The binder, a nanobody, covers a mostly helical surface of a globin from Endozoicomonas, where exposed aromatic and aliphatic side chains lie among polar and charged ones. All structures and binding outcomes described here come from computational prediction, not from measurement.

Target sequence: METEYTPIFNDSFQRCTGDPDFLDRFYRIFLSSSEEVKAKFSHTDMQLQKKIMLKSLAYMVHANINPASIHKTAINHDKHHLNIAPHFYELWLDSMIQAVEQTDPCFNEKVAQAWRETLQPGINHMIKQYHAS

Starting binder sequence: QVQLQESGGGLVQAGGSLRLSCAASGNTPNIFLEGWYRQAPGKEREFVAGIFVLDVLIYADSVKGRFTISRDNAKNTVYLQMNSLKPEDTAVYYCAVLDLGYKTSSGNYLYWGQGTQVTVSS

Modelled complex:
């Protein structure tokens, strides 16, 4: 009934968020993922941007447990507001997993899959809202 | 295992204030979220406010600017200060702790208090 990924994600999440460089790695990988990402998300206040990225991670993890919690965030990111197109979430997820790989000494394909399984429901909700807007 | 005890609910006039408290006992080695949910009659339980990992504060849009979440680590207690209350805030308020470090015997990592009623009369 419960997936084998839940404790794997939880342990990896602790290892990564306990490393002070994790968000820096994620942010730099994400900005490097395309010129479009860099243009949209690169700002002079790097510390504020990293805090926003940590908040995005918290929302996605929380959405896995409480899907309704991300709905207002999804509206704010749709075509009529921030206009965050679906491909940005694909890059966000890929960049997050790369940062996990660079941070988690226990990283393997099960860890990567655990992060995908945990974050994908929130991403699906964001994409669904974007298309409906 | 974690036990959560809420207090501070009650009946208040619209525009008034209440402060909810949630005292936690037990060990929570890997807290992702400490916070508050609410459930009005005939509605689904909804998130209100939380203190997430690395002290990220998140509020539902319906309460931003009116509610403030805080924690007193010495008392192991989370507070929800509710100002400018509206009839729409009427609900049972539940304290919640999400612990990512250990599964409960029920298969949930999320611990709930028993709830405290908040009633805002117009």
């Amino acid at each position: 009934m419960e997936t084998e990924y839940t404790p794997i994600f939880n342990d990896s999440f602790q290892r990564c968020t306990g490393d002070p460089d994790f968000l820096d790695r994620f942010y730099r990988i994400f900005l490097s993922s395309s010129e479009e990402v860099k243009a949209k998300f690169s700002h002079t206040d790097m510390q504020l941007q990293k805090k926003i990225m940590l908040k995005s991670l918290a929302y996605m993890v929380h959405a896995n447990i409480n899907p309704a919690s991300i709905h207002k965030t999804a509206i704010n990111h749709d075509k009529h507001h921030l206009n965050i197109a679906p491909h940005f979430y694909e890059l966000w997820l890929d960049s997050m997993i790369q940062a996990v790989e660079q941070t988690d000494p226990c990283f393997n394909e099960k860890v990567a899959q655990a992060w995908r399984e945990t974050l994908q429901p929130g991403i699906n909700h964001m994409i669904k809202q974007y298309h409906a807007s | 295992q974690v036990q959560l005890q809420e207090s501070g609910g009650g009946l208040v006039q619209a525009g008034g204030s209440l402060r909810l408290s949630c005292a936690a006992s037990g060990n929570t080695p890997n807290i992702f979220l400490e916070g508050w949910y609410r459930q009005a009659p005939g509605k689904e339980r909804e998130f209100v406010a939380g203190i997430f990992v690395l002290d990220v504060l998140i509020y539902a849009d319906s309460v931003k600017g009116r509610f403030t979440i805080s924690r007193d680590n010495a008392k192991n207690t989370v507070y929800l200060q509710m100002n400018s209350l509206k009839p729409e805030d009427t609900a049972v308020y539940y304290c919640a702790v999400l612990d990512l470090g250990y599964k409960t015997s029920s298969g949930n990592y999320l611990y709930w208090g028993q709830g405290t009623q908040v009633t805002v009369s117009s």

Residues are numbered sequentially along each chain, not by an antibody scheme. Substitutions are always in the binder, and each candidate is made from the best design so far.

## Candidate 1: F32Y and L54F

Phe32 in CDR1 packs against target Phe13, Ala58, Val61 and His62, while Leu54 in CDR2 meets the target's own Leu54. The mutant should bind far less avidly than the starting design. It has no reliable docked position. An added hydroxyl in a largely nonpolar site or the bulkier ring at 54 could be responsible.

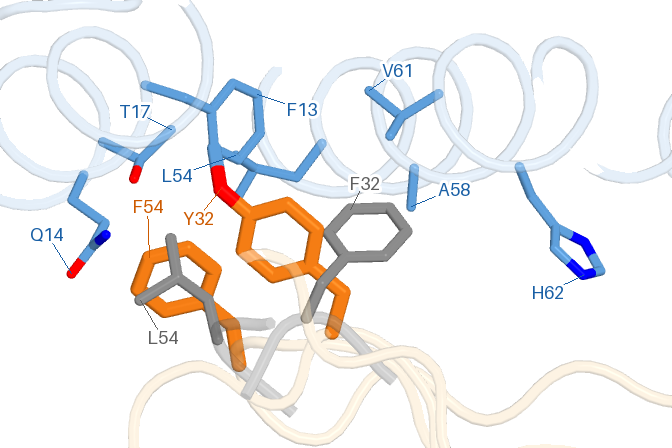
F32Y and L54F near target Phe13, Leu54, Ala58 and His62, with old side chains gray, new ones orange and target residues blue. These views use one predicted model apiece and draw its polar contacts as dashes; the text follows the consensus of the predictions, so the two can differ.

## Candidate 2: F52L and L100F

Phe52 in CDR2 rests on target Ala58 and His62. Leu100 in CDR3 touches target Asn10 and Phe13, with a backbone hydrogen bond to Asn10. Predicted binding is much looser, and the binder's placement becomes uncertain. Leucine may cover His62 poorly, or phenylalanine may crowd Phe13.

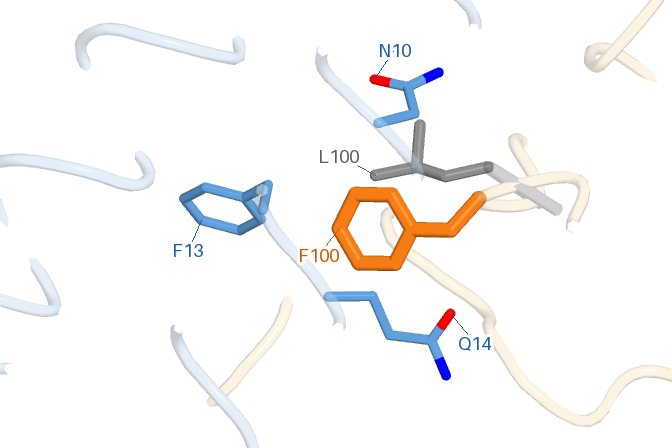
L100F beside target Asn10, Phe13 and Gln14.

## Candidate 3: L57I

Leu57 in CDR2 only grazes target Lys55. The substitution is predicted to improve binding and is carried forward.

Ile57 is just as peripheral, and the contacts change in CDR3 instead. The backbone hydrogen bond to target Asn10 passes from Leu100 to Gly101, Tyr102 packs on target Gln14, and the Lys103 backbone bonds to target Asp11. The benefit appears indirect, by a route the contacts do not reveal.

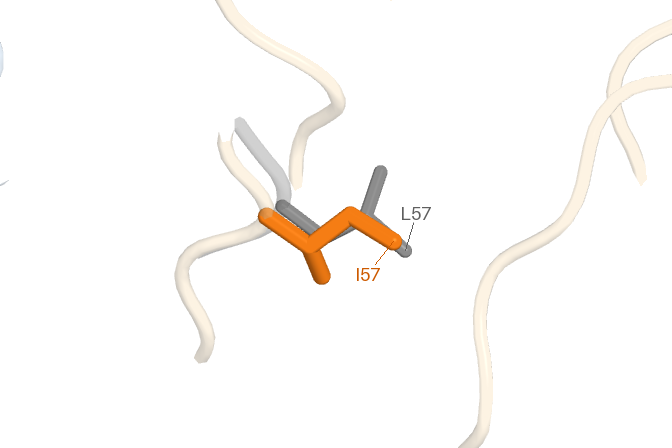
L57I, with no target residue close enough to be drawn.

## Candidate 4: I58P and S106M

Ile58 in CDR2 lies against target Lys55 and Tyr59, and Ser106 in CDR3 brushes target Pro7. The predicted outcome is much worse, with no well-defined complex. Proline removes a backbone hydrogen-bond donor and may distort the strand facing Tyr59, although methionine could also contribute.

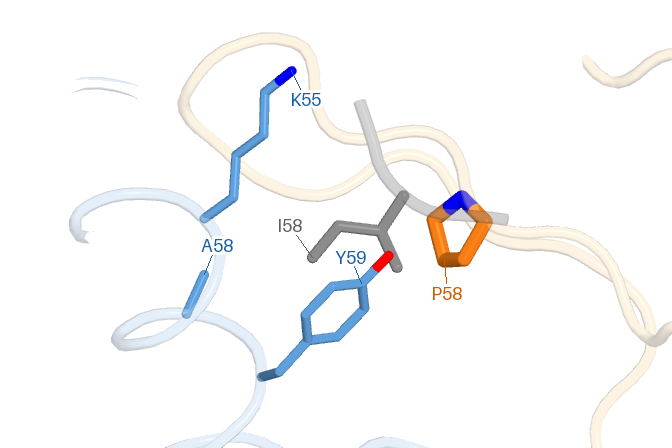
I58P beside target Lys55, Ala58 and Tyr59.

## Candidate 5: F52Y

This substitution adds a hydroxyl to the ring that contacts target Ala58 and His62. The binder shows a large predicted loss of affinity and no longer docks convincingly. The site probably lacks either room or a hydrogen-bond partner for the hydroxyl.

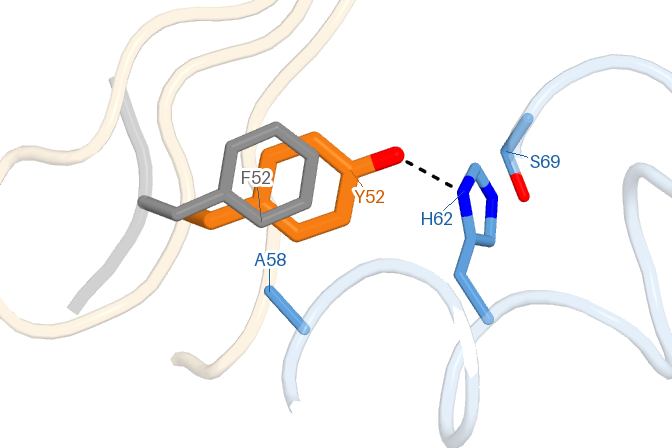
F52Y beside target Ala58, His62 and Ser69.

## Candidate 6: I31V and L100M

Ile31 in CDR1 has no lasting target contact, whereas Leu100 packs against target Asn10 and Phe13. The variant shows better predicted binding, and both substitutions are kept.

Met100 preserves that packing and takes over the backbone hydrogen bond to Asn10 from Gly101, while Val31 stays off the interface. A flexible, unbranched side chain may fit better beside Phe13, but neither change is tested alone.

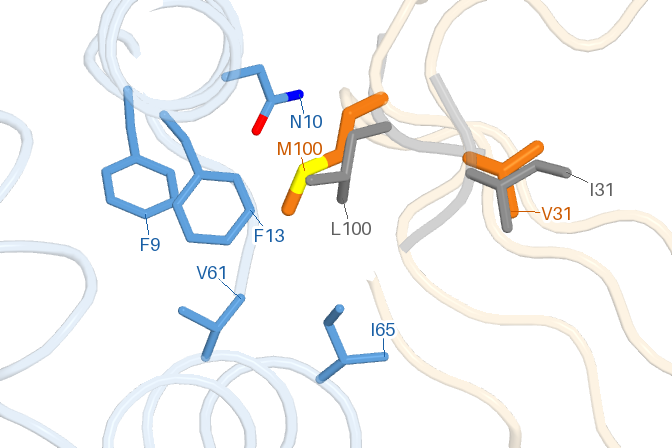
L100M and I31V, with target Phe9, Asn10, Phe13, Val61 and Ile65.

## Candidate 7: F32Y and V56I

Phe32 sits among target Phe13, Ala58, Val61 and His62, and Val56 in CDR2 touches target Leu54 and Lys55. The mutant should bind far more weakly than the best design so far. No dependable pose emerges. This second setback involving Tyr32 casts suspicion on its hydroxyl, though both came with another substitution.

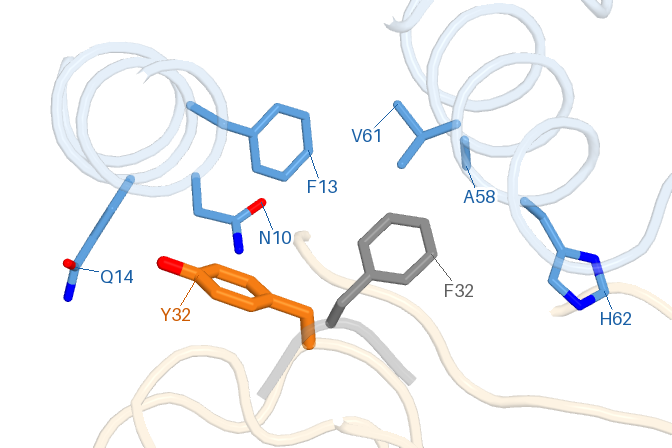
F32Y laid onto the earlier design's pose, near target Phe13, Ala58, Val61 and His62.

## Candidate 8: L98P and S106N

In CDR3, Leu98 packs on target Ile65, while Ser106 has no steady partner. Predicted binding is much looser, and the docking is unresolved. Proline may both weaken the nonpolar contact and strain the base of the loop, but its effect cannot be separated from that of Asn106.

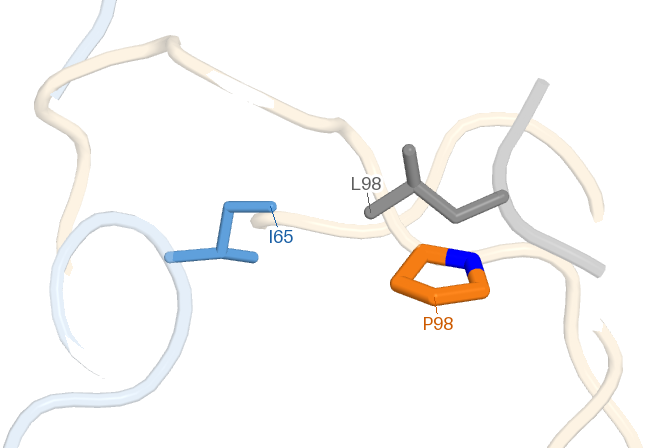
L98P laid onto the earlier design's pose, beside target Ile65.

## Candidate 9: L33Y and F52S

Leu33 in CDR1 lightly touches target His62, on which Phe52 packs along with target Ala58. The pair is predicted to make binding far worse, leaving no credible pose. Serine likely leaves a gap where the ring was, and Tyr33 may crowd the histidine.

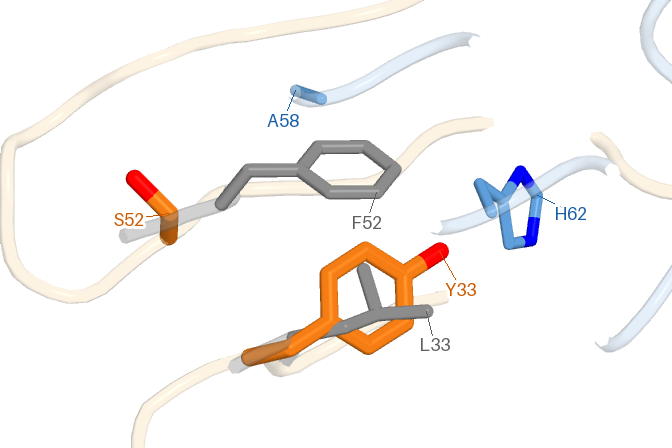
F52S and L33Y laid onto the earlier design's pose, near target Ala58 and His62.

## Candidate 10: V53I and L54I

In CDR2, Val53 contacts target Phe13 and Leu54 contacts target Leu54. The predicted result is markedly worse.

Both isoleucines pack on Phe13, with Ile53 also reaching target Gln14 and Ile54 reaching target Thr17 as well as Leu54. The binder shifts, gaining hydrogen bonds to target Asn10 and a salt bridge from Asp61 to target Lys72. However, Phe32 loses target His62, Val56 loses target Leu54, and Ile58 loses target Lys55. The new contacts apparently do not compensate for the original packing.

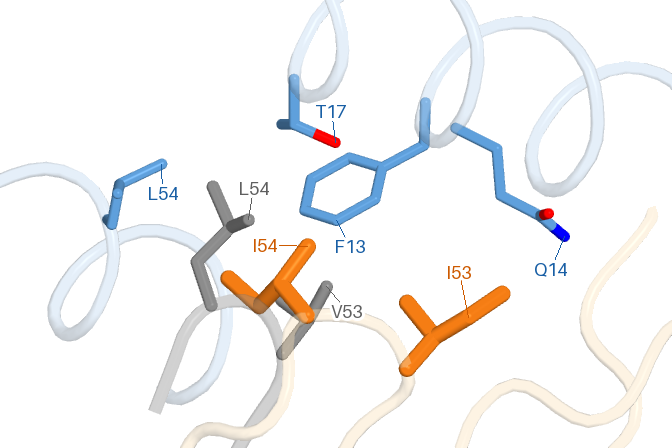
L54I and V53I beside target Phe13, Gln14, Thr17 and Leu54.

## Candidate 11: M100V and N108H

Met100 engages target Asn10 and Phe13. Asn108 in CDR3 hydrogen-bonds to Asn10 and, through its backbone, to target Glu2. A large loss of affinity is expected, and the model cannot place the binder confidently. Valine may fall short of Phe13, and histidine may not reproduce asparagine's bonding geometry.

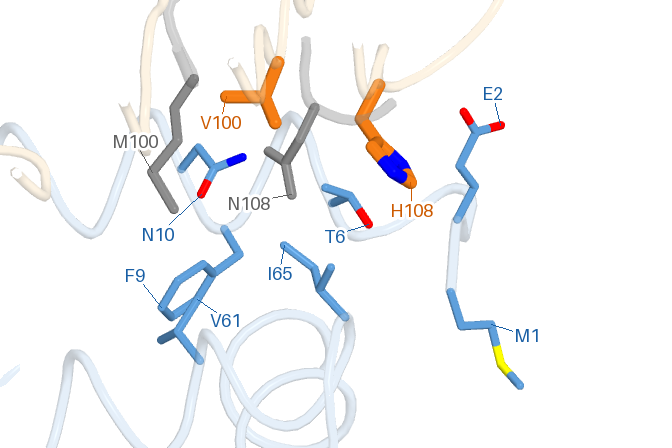
N108H and M100V near target Glu2, Phe9, Asn10 and Ile65.

## Candidate 12: N30T

Asn30 in CDR1 packs against target Gln14. The variant shows much poorer predicted binding. Thr30 still touches Gln14, so the contacts do not explain the loss. A branched side chain may alter the loop's preferred shape.

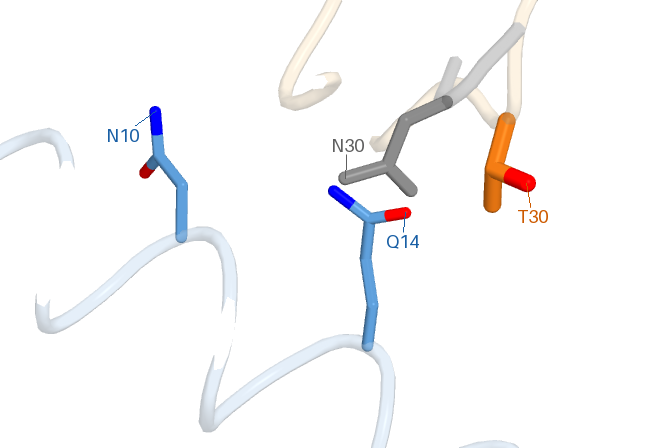
N30T beside target Asn10 and Gln14.

## Candidate 13: L33N and V56L

Leu33 skims target His62, and Val56 rests on target Leu54 and Lys55. The mutant should bind far less avidly than the best design so far, and it lacks a settled pose. As with isoleucine earlier, a larger residue at 56 may not fit, though polar Asn33 is an equally plausible cause.

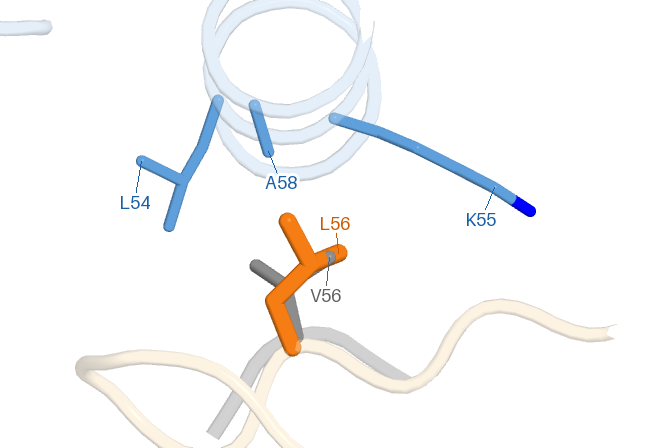
V56L laid onto the earlier design's pose, beside target Leu54, Lys55 and Ala58.

## Candidate 14: T104G and S105R

Neither Thr104 nor Ser105 in CDR3 makes a steady target contact. Predicted binding is tighter, and both substitutions are carried forward.

The new residues also stay clear of the target, but neighboring Ser106 now packs on target Pro7 and hydrogen-bonds to target Asp11, and Leu33 packs on target His62. Glycine may let the loop settle closer, although arginine's share is unknown.

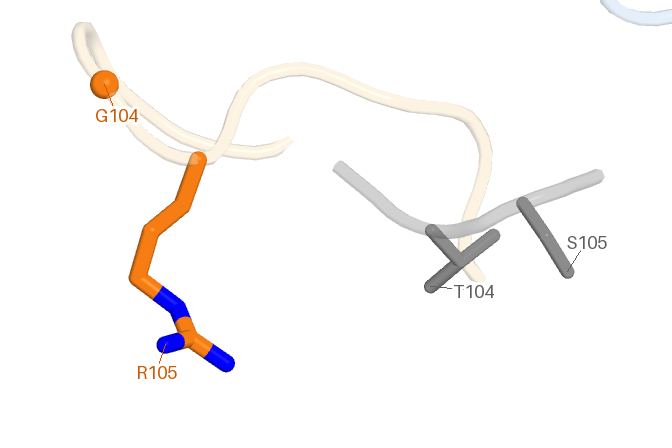
T104G and S105R, with the old binder laid onto the new pose and no target residue close enough to be drawn.

## Candidate 15: K103E and N108G

Lys103 in CDR3 has no persistent contact. Asn108 packs on target Glu2 and Ile65 and hydrogen-bonds to Glu2 and target Asn10. The pair is predicted to make binding far worse.

Glu103 forms a salt bridge with target Arg15 but presses against the like-charged target Asp11, and Gly108 scarcely reaches Asn10. The binder shifts, Ser106 loses target Pro7 and Asp11, and Gly107 loses its backbone bond to Asn10. Charge repulsion and the missing asparagine could each loosen this polar network.

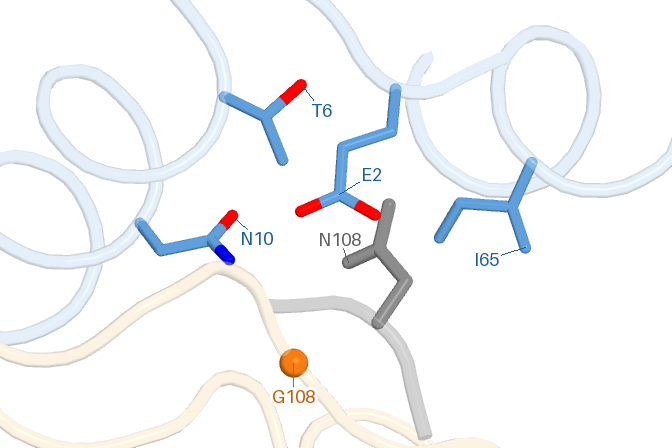
N108G near target Glu2, Thr6, Asn10 and Ile65.

## Candidate 16: M100N

Met100 packs on target Asn10 and Phe13 and bonds to Asn10 through its backbone. The predicted outcome is much worse, with no trustworthy pose. Asparagine retains the same backbone groups, so the likely cause is a short, polar side chain facing Phe13.

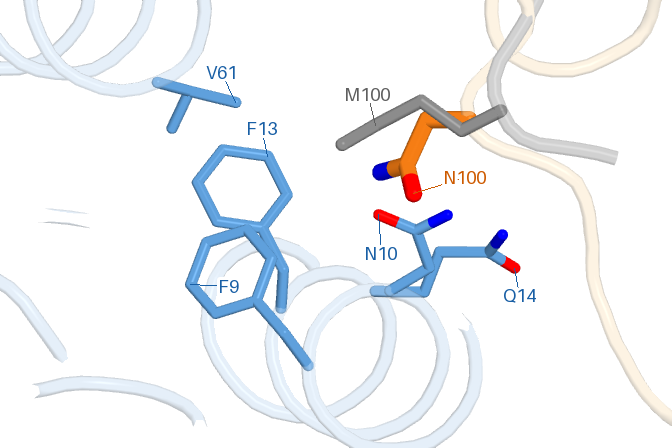
M100N among target Phe9, Asn10, Phe13, Gln14 and Val61.

## Candidate 17: F52D and L98D

Phe52 covers target Ala58 and His62, and Leu98 covers target Ile65. Predicted affinity falls sharply, and no convincing complex forms. Both substitutions put charge where packing was, and shedding water from a carboxylate there is probably costly.

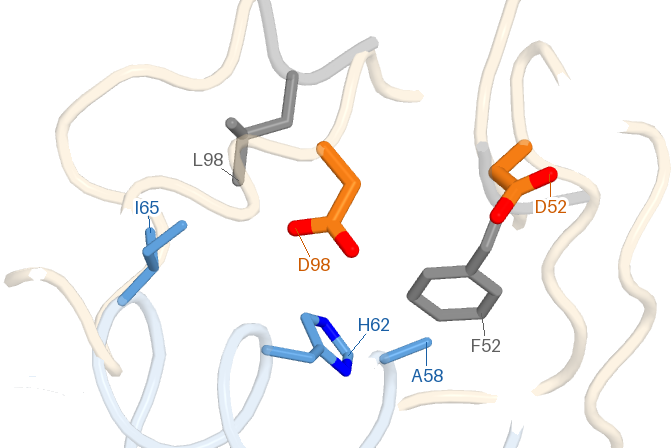
F52D and L98D laid onto the earlier design's pose, near target Ala58, His62 and Ile65.

## Candidate 18: F52Y and R105G

Phe52 contacts target Ala58 and His62, while Arg105 has no steady partner. The variant shows far poorer predicted binding and cannot be placed reliably. F52Y alone was similarly damaging in candidate 5, so little can be inferred about R105G.

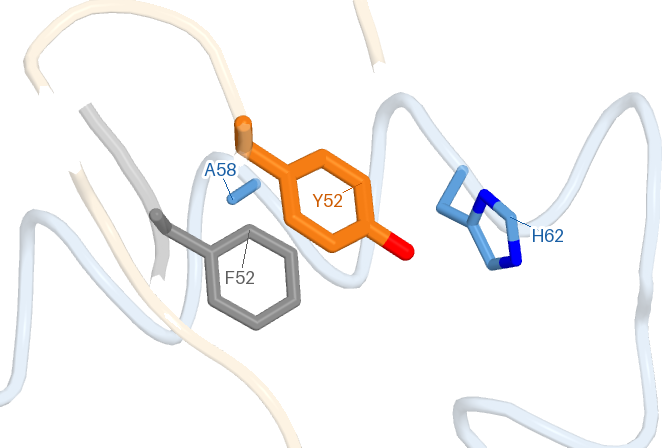
F52Y beside target Ala58 and His62.

## The final design

Candidate 14 is the best design overall, carrying I31V, L57I, L100M, T104G and S105R. It is predicted to bind far better than the starting design, with a confidently modelled interface.

Final binder sequence: QVQLQESGGGLVQAGGSLRLSCAASGNTPNVFLEGWYRQAPGKEREFVAGIFVLDVIIYADSVKGRFTISRDNAKNTVYLQMNSLKPEDTAVYYCAVLDMGYKGRSGNYLYWGQGTQVTVSS

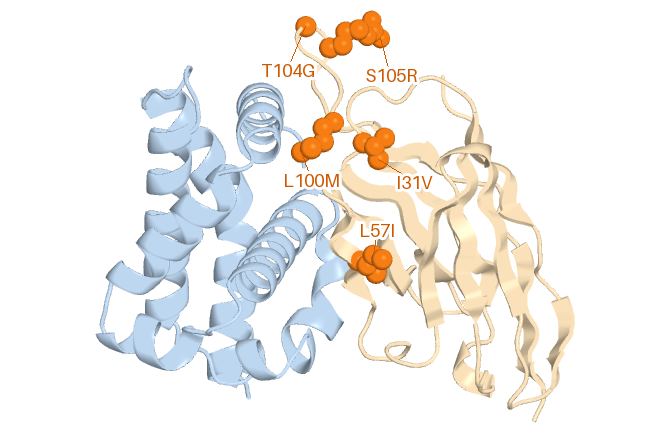
The whole final complex, with the target pale blue, the binder pale orange and side chains that differ from the start as orange spheres.

## What the target wants from a binder

The predictions favor close nonpolar packing at the center. Binder Phe32 and Phe52 cover target Ala58 and His62, with Phe32 also reaching Phe13 and Val61, and framework Tyr37 and Phe47 add contacts to His62. Binder Val53, Leu54, Val56, Ile58 and Leu98 supply aliphatic contacts across target Phe13, Leu54, Lys55, Tyr59 and Ile65. Position 100 favors methionine or leucine against Phe13.

At the edge, the predictions favor small or polar binder residues: Ser106, Gly107 and Asn108 hydrogen-bond to target Asp11, Asn10 and Glu2, and Asn30 lies against Gln14. Substitutions with little or no direct contact are worth exploring, since they feature in every predicted gain.

The clearest changes to avoid are tyrosine at 52, asparagine at 100 and threonine at 30, each unfavorable alone. Paired substitutions also argue, less directly, against tyrosine at 32, larger side chains at 56, proline or charge in the packed center, and an acidic residue near target Asp11.